Biochemist: The target is a DUF1890 domain-containing protein from Methanobrevibacter, with this sequence: MKALILLGCPETPSQTPMSIYASYKLSEKGYDVTIAANPAASKLVKVSDPEKYYIQEMVDLDDCLANVQEGEYDLLLGFVHKDAAASYFVTFYQLLQTKSIALVFEKDSELLKEYTEIVSENTDAEVISVRAFHNPNPIKVNLDKVLKEL

The starting design, our first running best, is a 68-residue minibinder: MSEEFKELRKYLEEILEDFIKEGISYRMFEPFLKGEEVSFEVLGEEELAKEFAKQREKHLKKFKEEQS

The predicted pose of the binder on its target:
């Protein structure tokens, strides 16, 4: 089984630790995990796990978008913290035609609602919507619940 | 800022307690904690990065001793 994790720009402290955690949890469930990220987000993940305990494969976000094919992945997990990330998630959702989970997180409640609505109005993905910025714990708690059902 | 440091330490302890209860290796702790530390650095949150680095070292030492 193959899973694709999408990262947004590294504008929130909680994204990087939770991307590594998500990669770990999906690997435990038997997924080969690929992280698609822009160079800034990719750098943070790589310096955090230099021994590659939990990072299996990383690809450039735009290169991945240009080359991804339907049926290539069995799971899409998107980290969505702004409108651009929501747009990437919707596009990958449409291209991959696979089980999809959007993890929408933002500290401002109105922005959180806006990004959540972009995803929920344009996909049938499962949506985790949490207020978070510095603290990864609300993200972890909700992600654990969704991953338990896989 | 001071209130933010208190909240940071509180949720770090909660997550680390969860990791311990779940039997997760300290090898997950290190990249997880480093990920947040470097994120604070690139966002210009130097005081939070320093505080988090201190807490990271403290908890990793404790966690290695408990899992040895």
């Amino acid at each position: 089984m193959k899973a694709l994790i999408l990262l947004g720009c590294p504008e929130t402290p909680s994204q990087t630790p939770m991307s590594i955690y998500a990669s770990y949890k999906l690997s435990e469930k038997g997924y080969d995990v690929t992280i698609a990220a822009n160079p800034a987000a990719s750098k943070l993940v790589k310096v955090s796990d230099p021994e590659k305990y939990y990072i299996q494969e990383m690809v450039d976000l735009d290169d991945c978008l240009a080359n991804v094919q339907e049926g290539e992945y069995d799971l899409l997990l998107g980290f969505v913290h702004k409108d651009a990330a929501a747009s990437y998630f919707v596009t990958f959702y449409q291209l991959l035609q696979t089980k999809s989970i959007a993890l929408v997180f933002e500290k401002d409640s109105e922005l959180l609602k806006e990004y959540t609505e972009i995803v929920s109005e344009n996909t049938d993905a499962e949506v985790i919507s949490v207020r978070a910025f510095h603290n990864p714990n609300p993200i972890k708690v909700n992600l654990d619940k969704v991953l338990k059902e896989l | 800022m001071s209130e933010e440091f208190k909240e940071l330490r509180k949720y770090l302890e909660e997550i680390l307690e969860d990791f311990i209860k779940e039997g997760i290796s300290y090898r997950m702790f290190e990249p997880f904690l480093k990920g947040e530390e470097v994120s604070f650095e690139v966002l210009g949150e130097e005081e939070l990065a320093k505080e988090f680095a201190k807490q990271r070292e403290k908890h990793l030492k404790k966690f290695k001793e408990e899992q040895s």

Where does it sit?

Structural biologist: Its first two helices cover target residues around P13 to Y24, L44 to Y54 and H134 to D144. All structures and binding changes here are computed, not measured.

Biochemist: Could E4K/E36R boost binding?

Structural biologist: No, predicted binding falls sharply. Binder E36, in helix 2, originally rests against target P13, P17 and P136, while E4, in helix 1, only grazes target H134. The variant has no reliable placement, so neither charge reversal can be singled out.

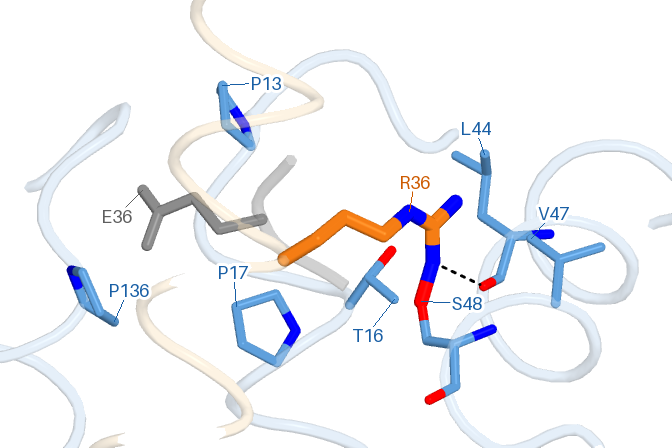
E36R near target P13, P17 and P136, with the old side chain gray, the new one orange and target residues blue. Here and below, any dashes link polar atoms that lie close in one sampled model; the text follows the consensus of the predictions, so the two can differ.

Biochemist: Does Y11L/E22D outperform the running best?

Structural biologist: No, it is predicted to underperform. In helix 1, binder Y11 hydrogen-bonds to the target's H134 backbone and lies against H134, N135 and P136. Leucine keeps only the latter two contacts. Binder D22 preserves the salt bridge to target K140, so losing H134 may be the cost, though the edits aren't separated.

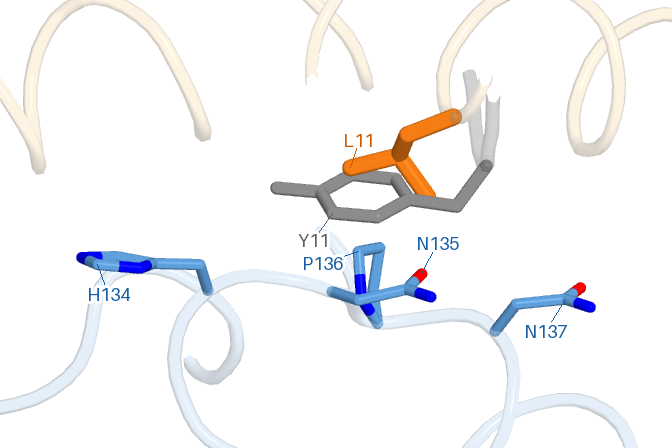
Y11L beside target H134, N135 and P136.

Biochemist: Is complex formation favoured or disfavoured by E4L/E36K?

Structural biologist: Strongly disfavoured in the prediction, with no dependable bound arrangement. Binder position 4 is peripheral, so I suspect that a positive charge at 36 suits the target's proline patch poorly.

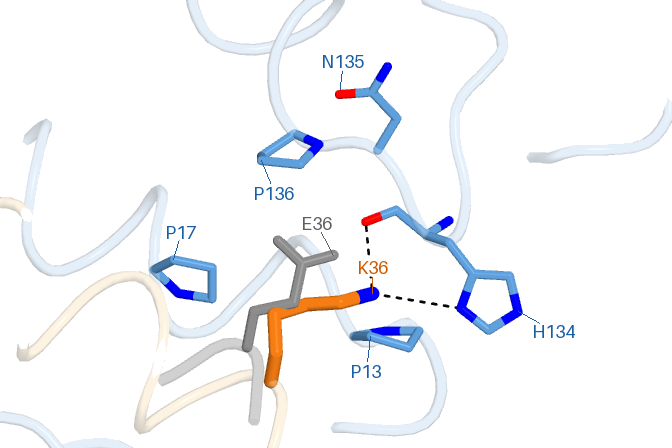
E36K near target P13, P17 and P136.

Biochemist: Claim: G35E/E45D binds better than the running best. Agree or disagree?

Structural biologist: Disagree; it is expected to bind far worse, and no convincing complex emerges. Binder G35, in helix 2, originally makes a backbone hydrogen bond to target S48, whereas loop residue E45 just brushes target H134. Such a close approach may leave no room for glutamate at 35.

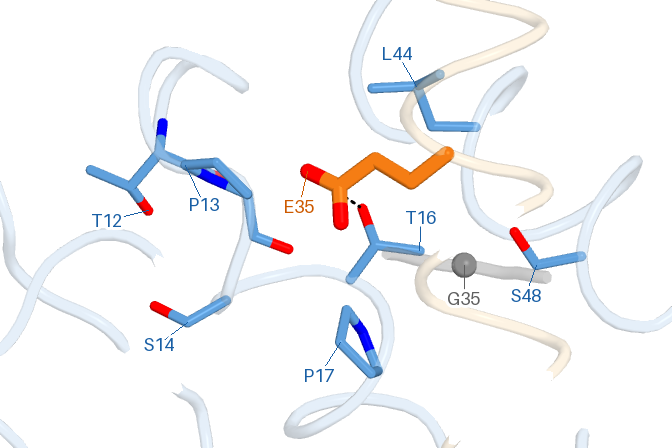
G35E among target T16, P17, L44 and S48.

Biochemist: Suppose F19Q were introduced. What would happen to binding?

Structural biologist: It would probably weaken greatly. Binder F19, in helix 1, lies against target Y21 and K140, and with glutamine the binder finds no clear placement. A polar amide presumably cannot replace a ring against tyrosine and lysine's hydrocarbon stem.

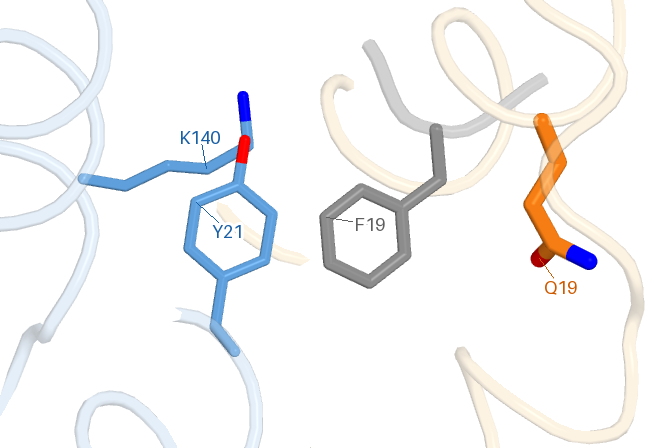
F19Q beside target Y21 and K140.

Biochemist: Could E36P strengthen binding?

Structural biologist: No, it likely reduces it. Proline retains target P17 but loses P13 and P136, and contacts elsewhere rearrange. Its short reach, or its tendency to distort helices, could be responsible.

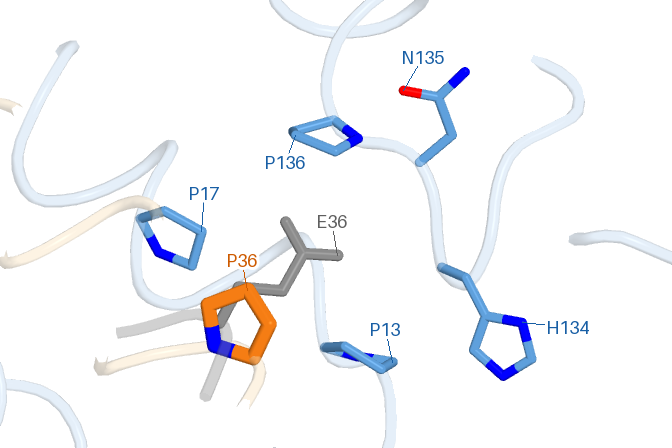
E36P near target P13, P17 and P136.

Biochemist: Does S25P outperform the running best?

Structural biologist: Yes, by a wide predicted margin, and it becomes the running best. Binder S25, in the loop between helices 1 and 2, has no lasting target contact, while proline settles against target Y24. Proline pairs well with aromatic rings and may also stiffen the loop. The gain comes despite binder D18 losing its salt bridge to target K140.

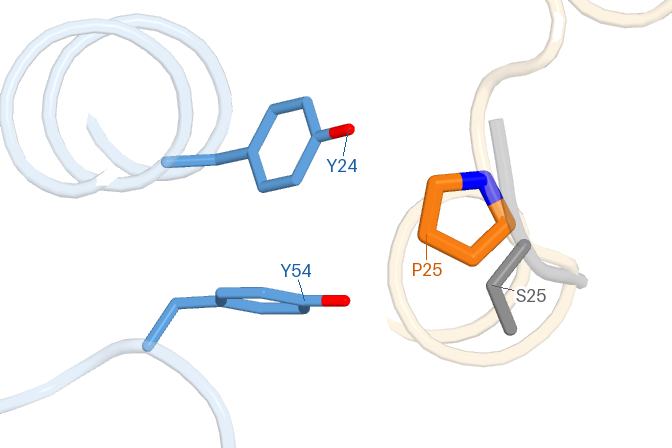
S25P with target Y24 and Y54.

Biochemist: With P25 in place, does E22L/V38L favour or disfavour the complex?

Structural biologist: It is predicted to disfavour it heavily. Binder L22 trades the salt bridge with target K140 for contact with target Y24 and K25. In helix 2, L38 keeps target V47 but loses L44. The whole binder shifts, and its Y11 lets go of target H134, suggesting a lost anchor.

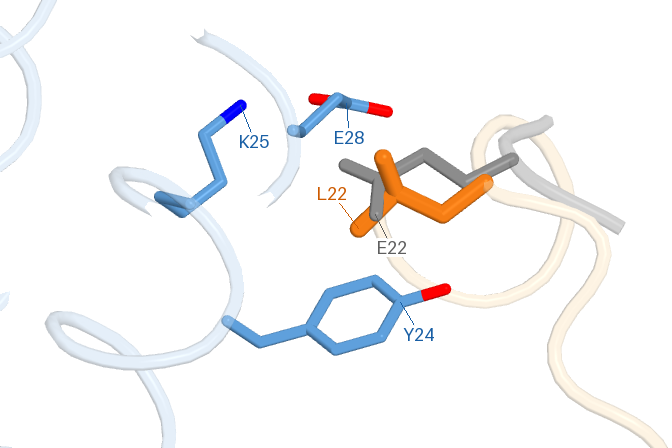
E22L near target Y24, K25 and E28, with the old binder laid onto the new pose.

Biochemist: Claim: E14Q/I15V makes a better binder. Do you agree?

Structural biologist: No, modelled binding is worse. In helix 1, binder I15 fits against target P136 and N137, whereas the shorter valine hardly reaches N137. Binder position 14 only skims that asparagine either way, so lost packing at 15 seems the likelier cause.

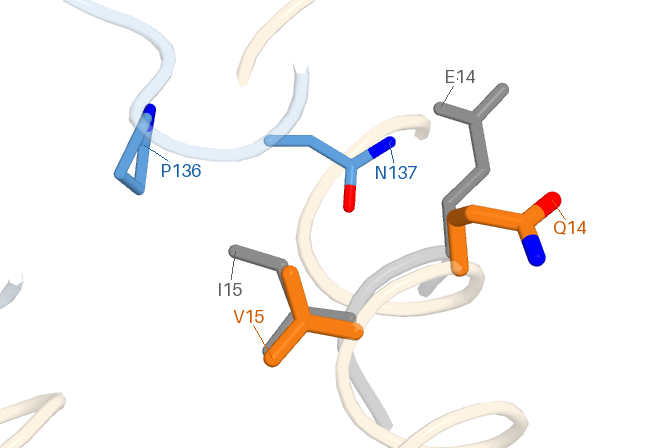
I15V and E14Q beside target P136 and N137.

Biochemist: What would happen with E14F/E45D?

Structural biologist: Binding would probably weaken a great deal. Binder F14 gains packing against target N137, but D45 loses the faint touch on target H134, and binder S39 loses a hydrogen bond to target T16. These modest changes don't readily explain so large a drop.

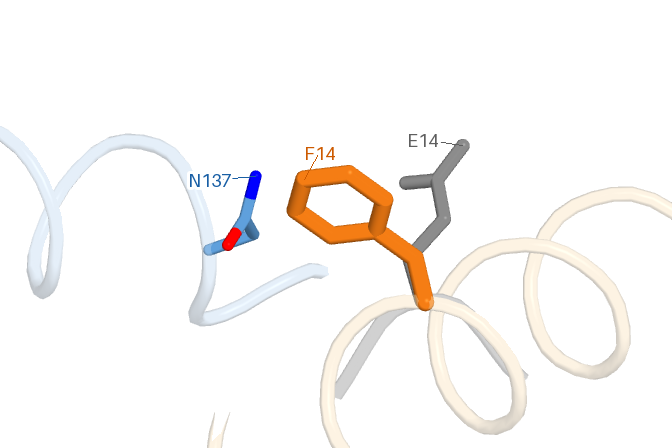
E14F beside target N137.

Biochemist: Could Y11W/K34L boost affinity?

Structural biologist: Yes, predicted affinity rises, and both edits join P25 in the running best. Binder W11 still covers target H134, N135 and P136, though without tyrosine's hydrogen bond. L34, in helix 2, touches target S48 as lysine does, and binder E45 gains a hydrogen bond to target H134. The broader ring may cover this patch better, but neither edit is isolated.

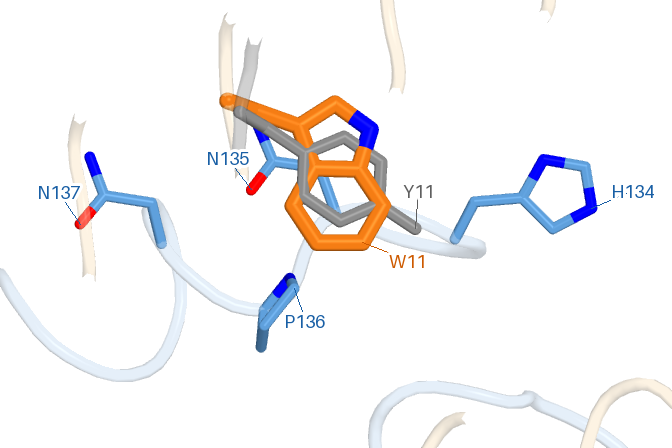
Y11W against target H134, N135 and P136.

Biochemist: Does R27I/M28A outperform that design?

Structural biologist: No, it underperforms badly in the prediction. In helix 2, binder M28 nestles among target Y21, Y24 and Y54. Alanine keeps the backbone hydrogen bond to Y54 but loses Y21, while binder I27 still meets target Y53. The tyrosine cluster plausibly needs methionine's length to fill it.

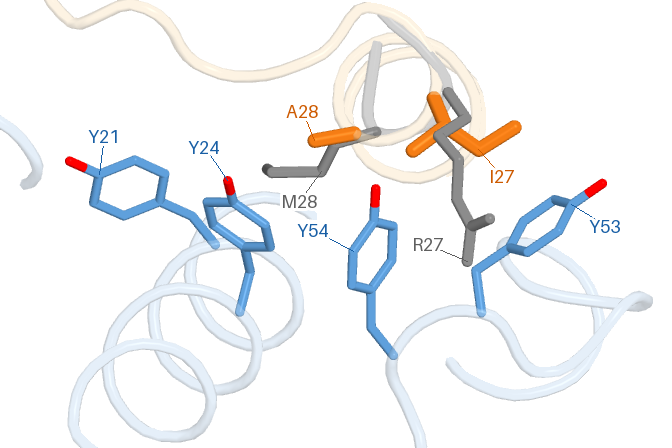
M28A and R27I among target Y21, Y24, Y53 and Y54.

Biochemist: Is complex formation favoured or disfavoured by E22R?

Structural biologist: Strongly disfavoured, as computed. Binder E22 pairs with target K140 but also sits near the like charge of target D144. Arginine engages neither steadily, and binder W11 loses target H134. The salt bridge apparently outweighs the nearby repulsion.

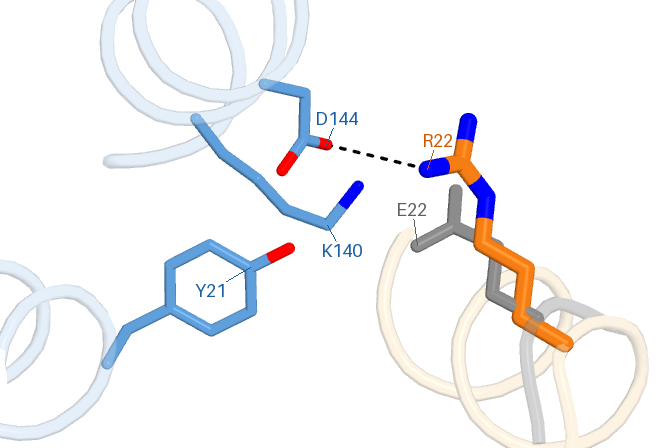
E22R near target Y21, K140 and D144.

Biochemist: Claim: R27W/E36Y beats the running best. Agree or disagree?

Structural biologist: Disagree; it is expected to bind worse. Binder W27 adds target Y54, and Y36 adds target S14, P136 and a hydrogen bond to the H134 backbone. However, binder G35 and S39 lose their hydrogen bonds to target S48, P13 and T16. The extra bulk may keep helix 2 from seating closely.

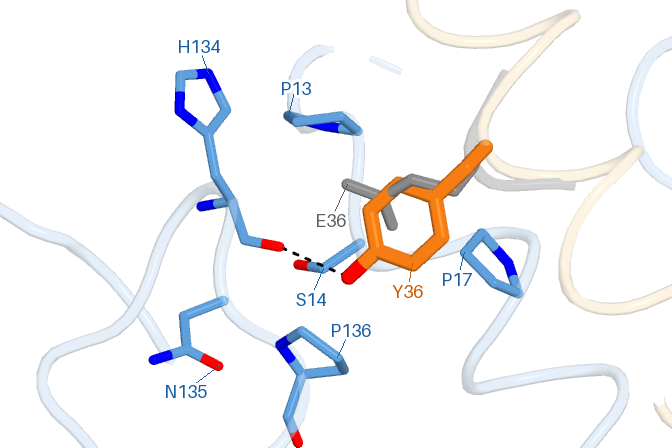
E36Y among target P13, S14, P17, H134 and P136.

Biochemist: Suppose the binder carried F19W/E22M. How would it fare?

Structural biologist: It would probably bind much more weakly. Binder W19 retains target Y21 and K140, but neutral M22 cannot form the salt bridge and scarcely touches the target. That fits a need for an acid at 22, although tryptophan's bulk may contribute.

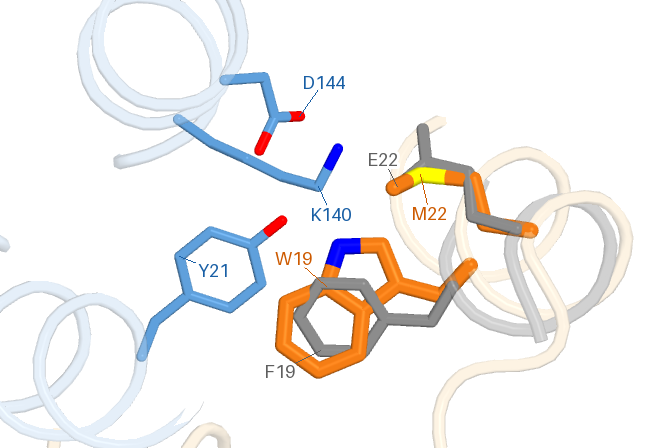
F19W and E22M near target Y21, K140 and D144.

Biochemist: Could R27V/V38M tighten binding?

Structural biologist: No, it likely loosens it. Binder V27 makes only glancing contact with target Y53, where arginine lies against the ring. Binder M38 keeps target V47 but loses L44, as leucine does there, so compact valine may fit position 38 better.

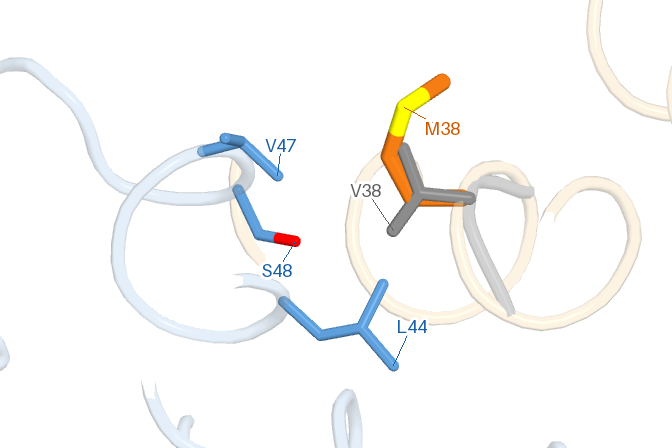
V38M beside target L44, V47 and S48.

Biochemist: Does P31V/S39D outperform the running best?

Structural biologist: Yes, it is predicted to, and both edits are kept. In helix 2, binder V31 retains proline's contacts with target I20, D49 and Y54. Binder S39 hydrogen-bonds to target T16 and the P13 backbone; aspartate bonds to T16 and the backbone of target S14, Q15 and T16. A target helix begins there, and its exposed amide groups should suit a carboxylate. Contacts with target S48 are lost. Removing proline may also steady the binder's helix, so either edit could contribute.

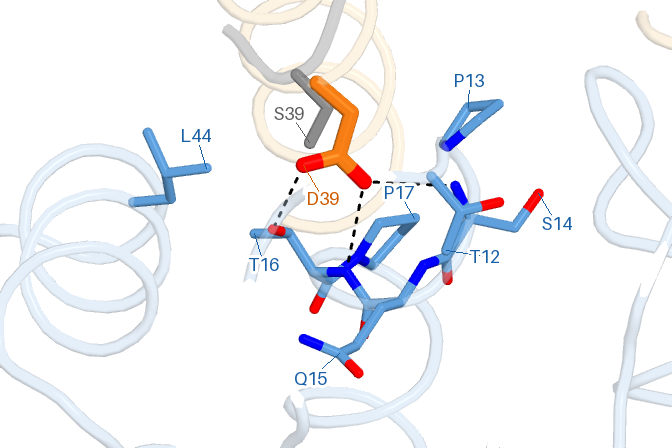
S39D beside target P13, S14, Q15 and T16.

Biochemist: Which design is best overall?

Structural biologist: The one carrying Y11W/S25P/P31V/K34L/S39D. It has a confidently modelled interface and is predicted to bind far better than the start: MSEEFKELRKWLEEILEDFIKEGIPYRMFEVFLLGEEVDFEVLGEEELAKEFAKQREKHLKKFKEEQS

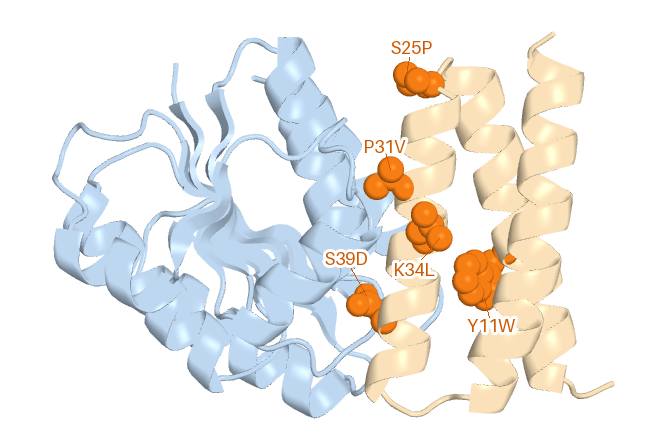
The final complex, with the target pale blue, the binder pale orange and side chains that differ from the start as orange spheres.

Biochemist: What does this target want from a binder?

Structural biologist: The predictions favour a nonpolar centre flanked by well-placed acids. The binder's aromatic W11, F19 and F32, with I15, cover the target from H134, P136 and K140 across to P17, M18 and Y21. Binder M28 fills the tyrosine cluster, R27 and V31 adjoin it, and P25 against target Y24 is the one gain traced to a single edit. Among the binder's acids, E22 pairs with target K140, E36 lies by the target prolines and bonds to the S14 backbone, and D39 caps a target helix.

They disfavour variants that remove the binder's acid at 22, put a polar amide at 19, shorten 15 or 28, or enlarge 35 or 38, as well as those with a basic residue, proline or tyrosine at 36. Many of these lessons rest on paired edits, so the firmest warnings are against F19Q, E22R and E36P.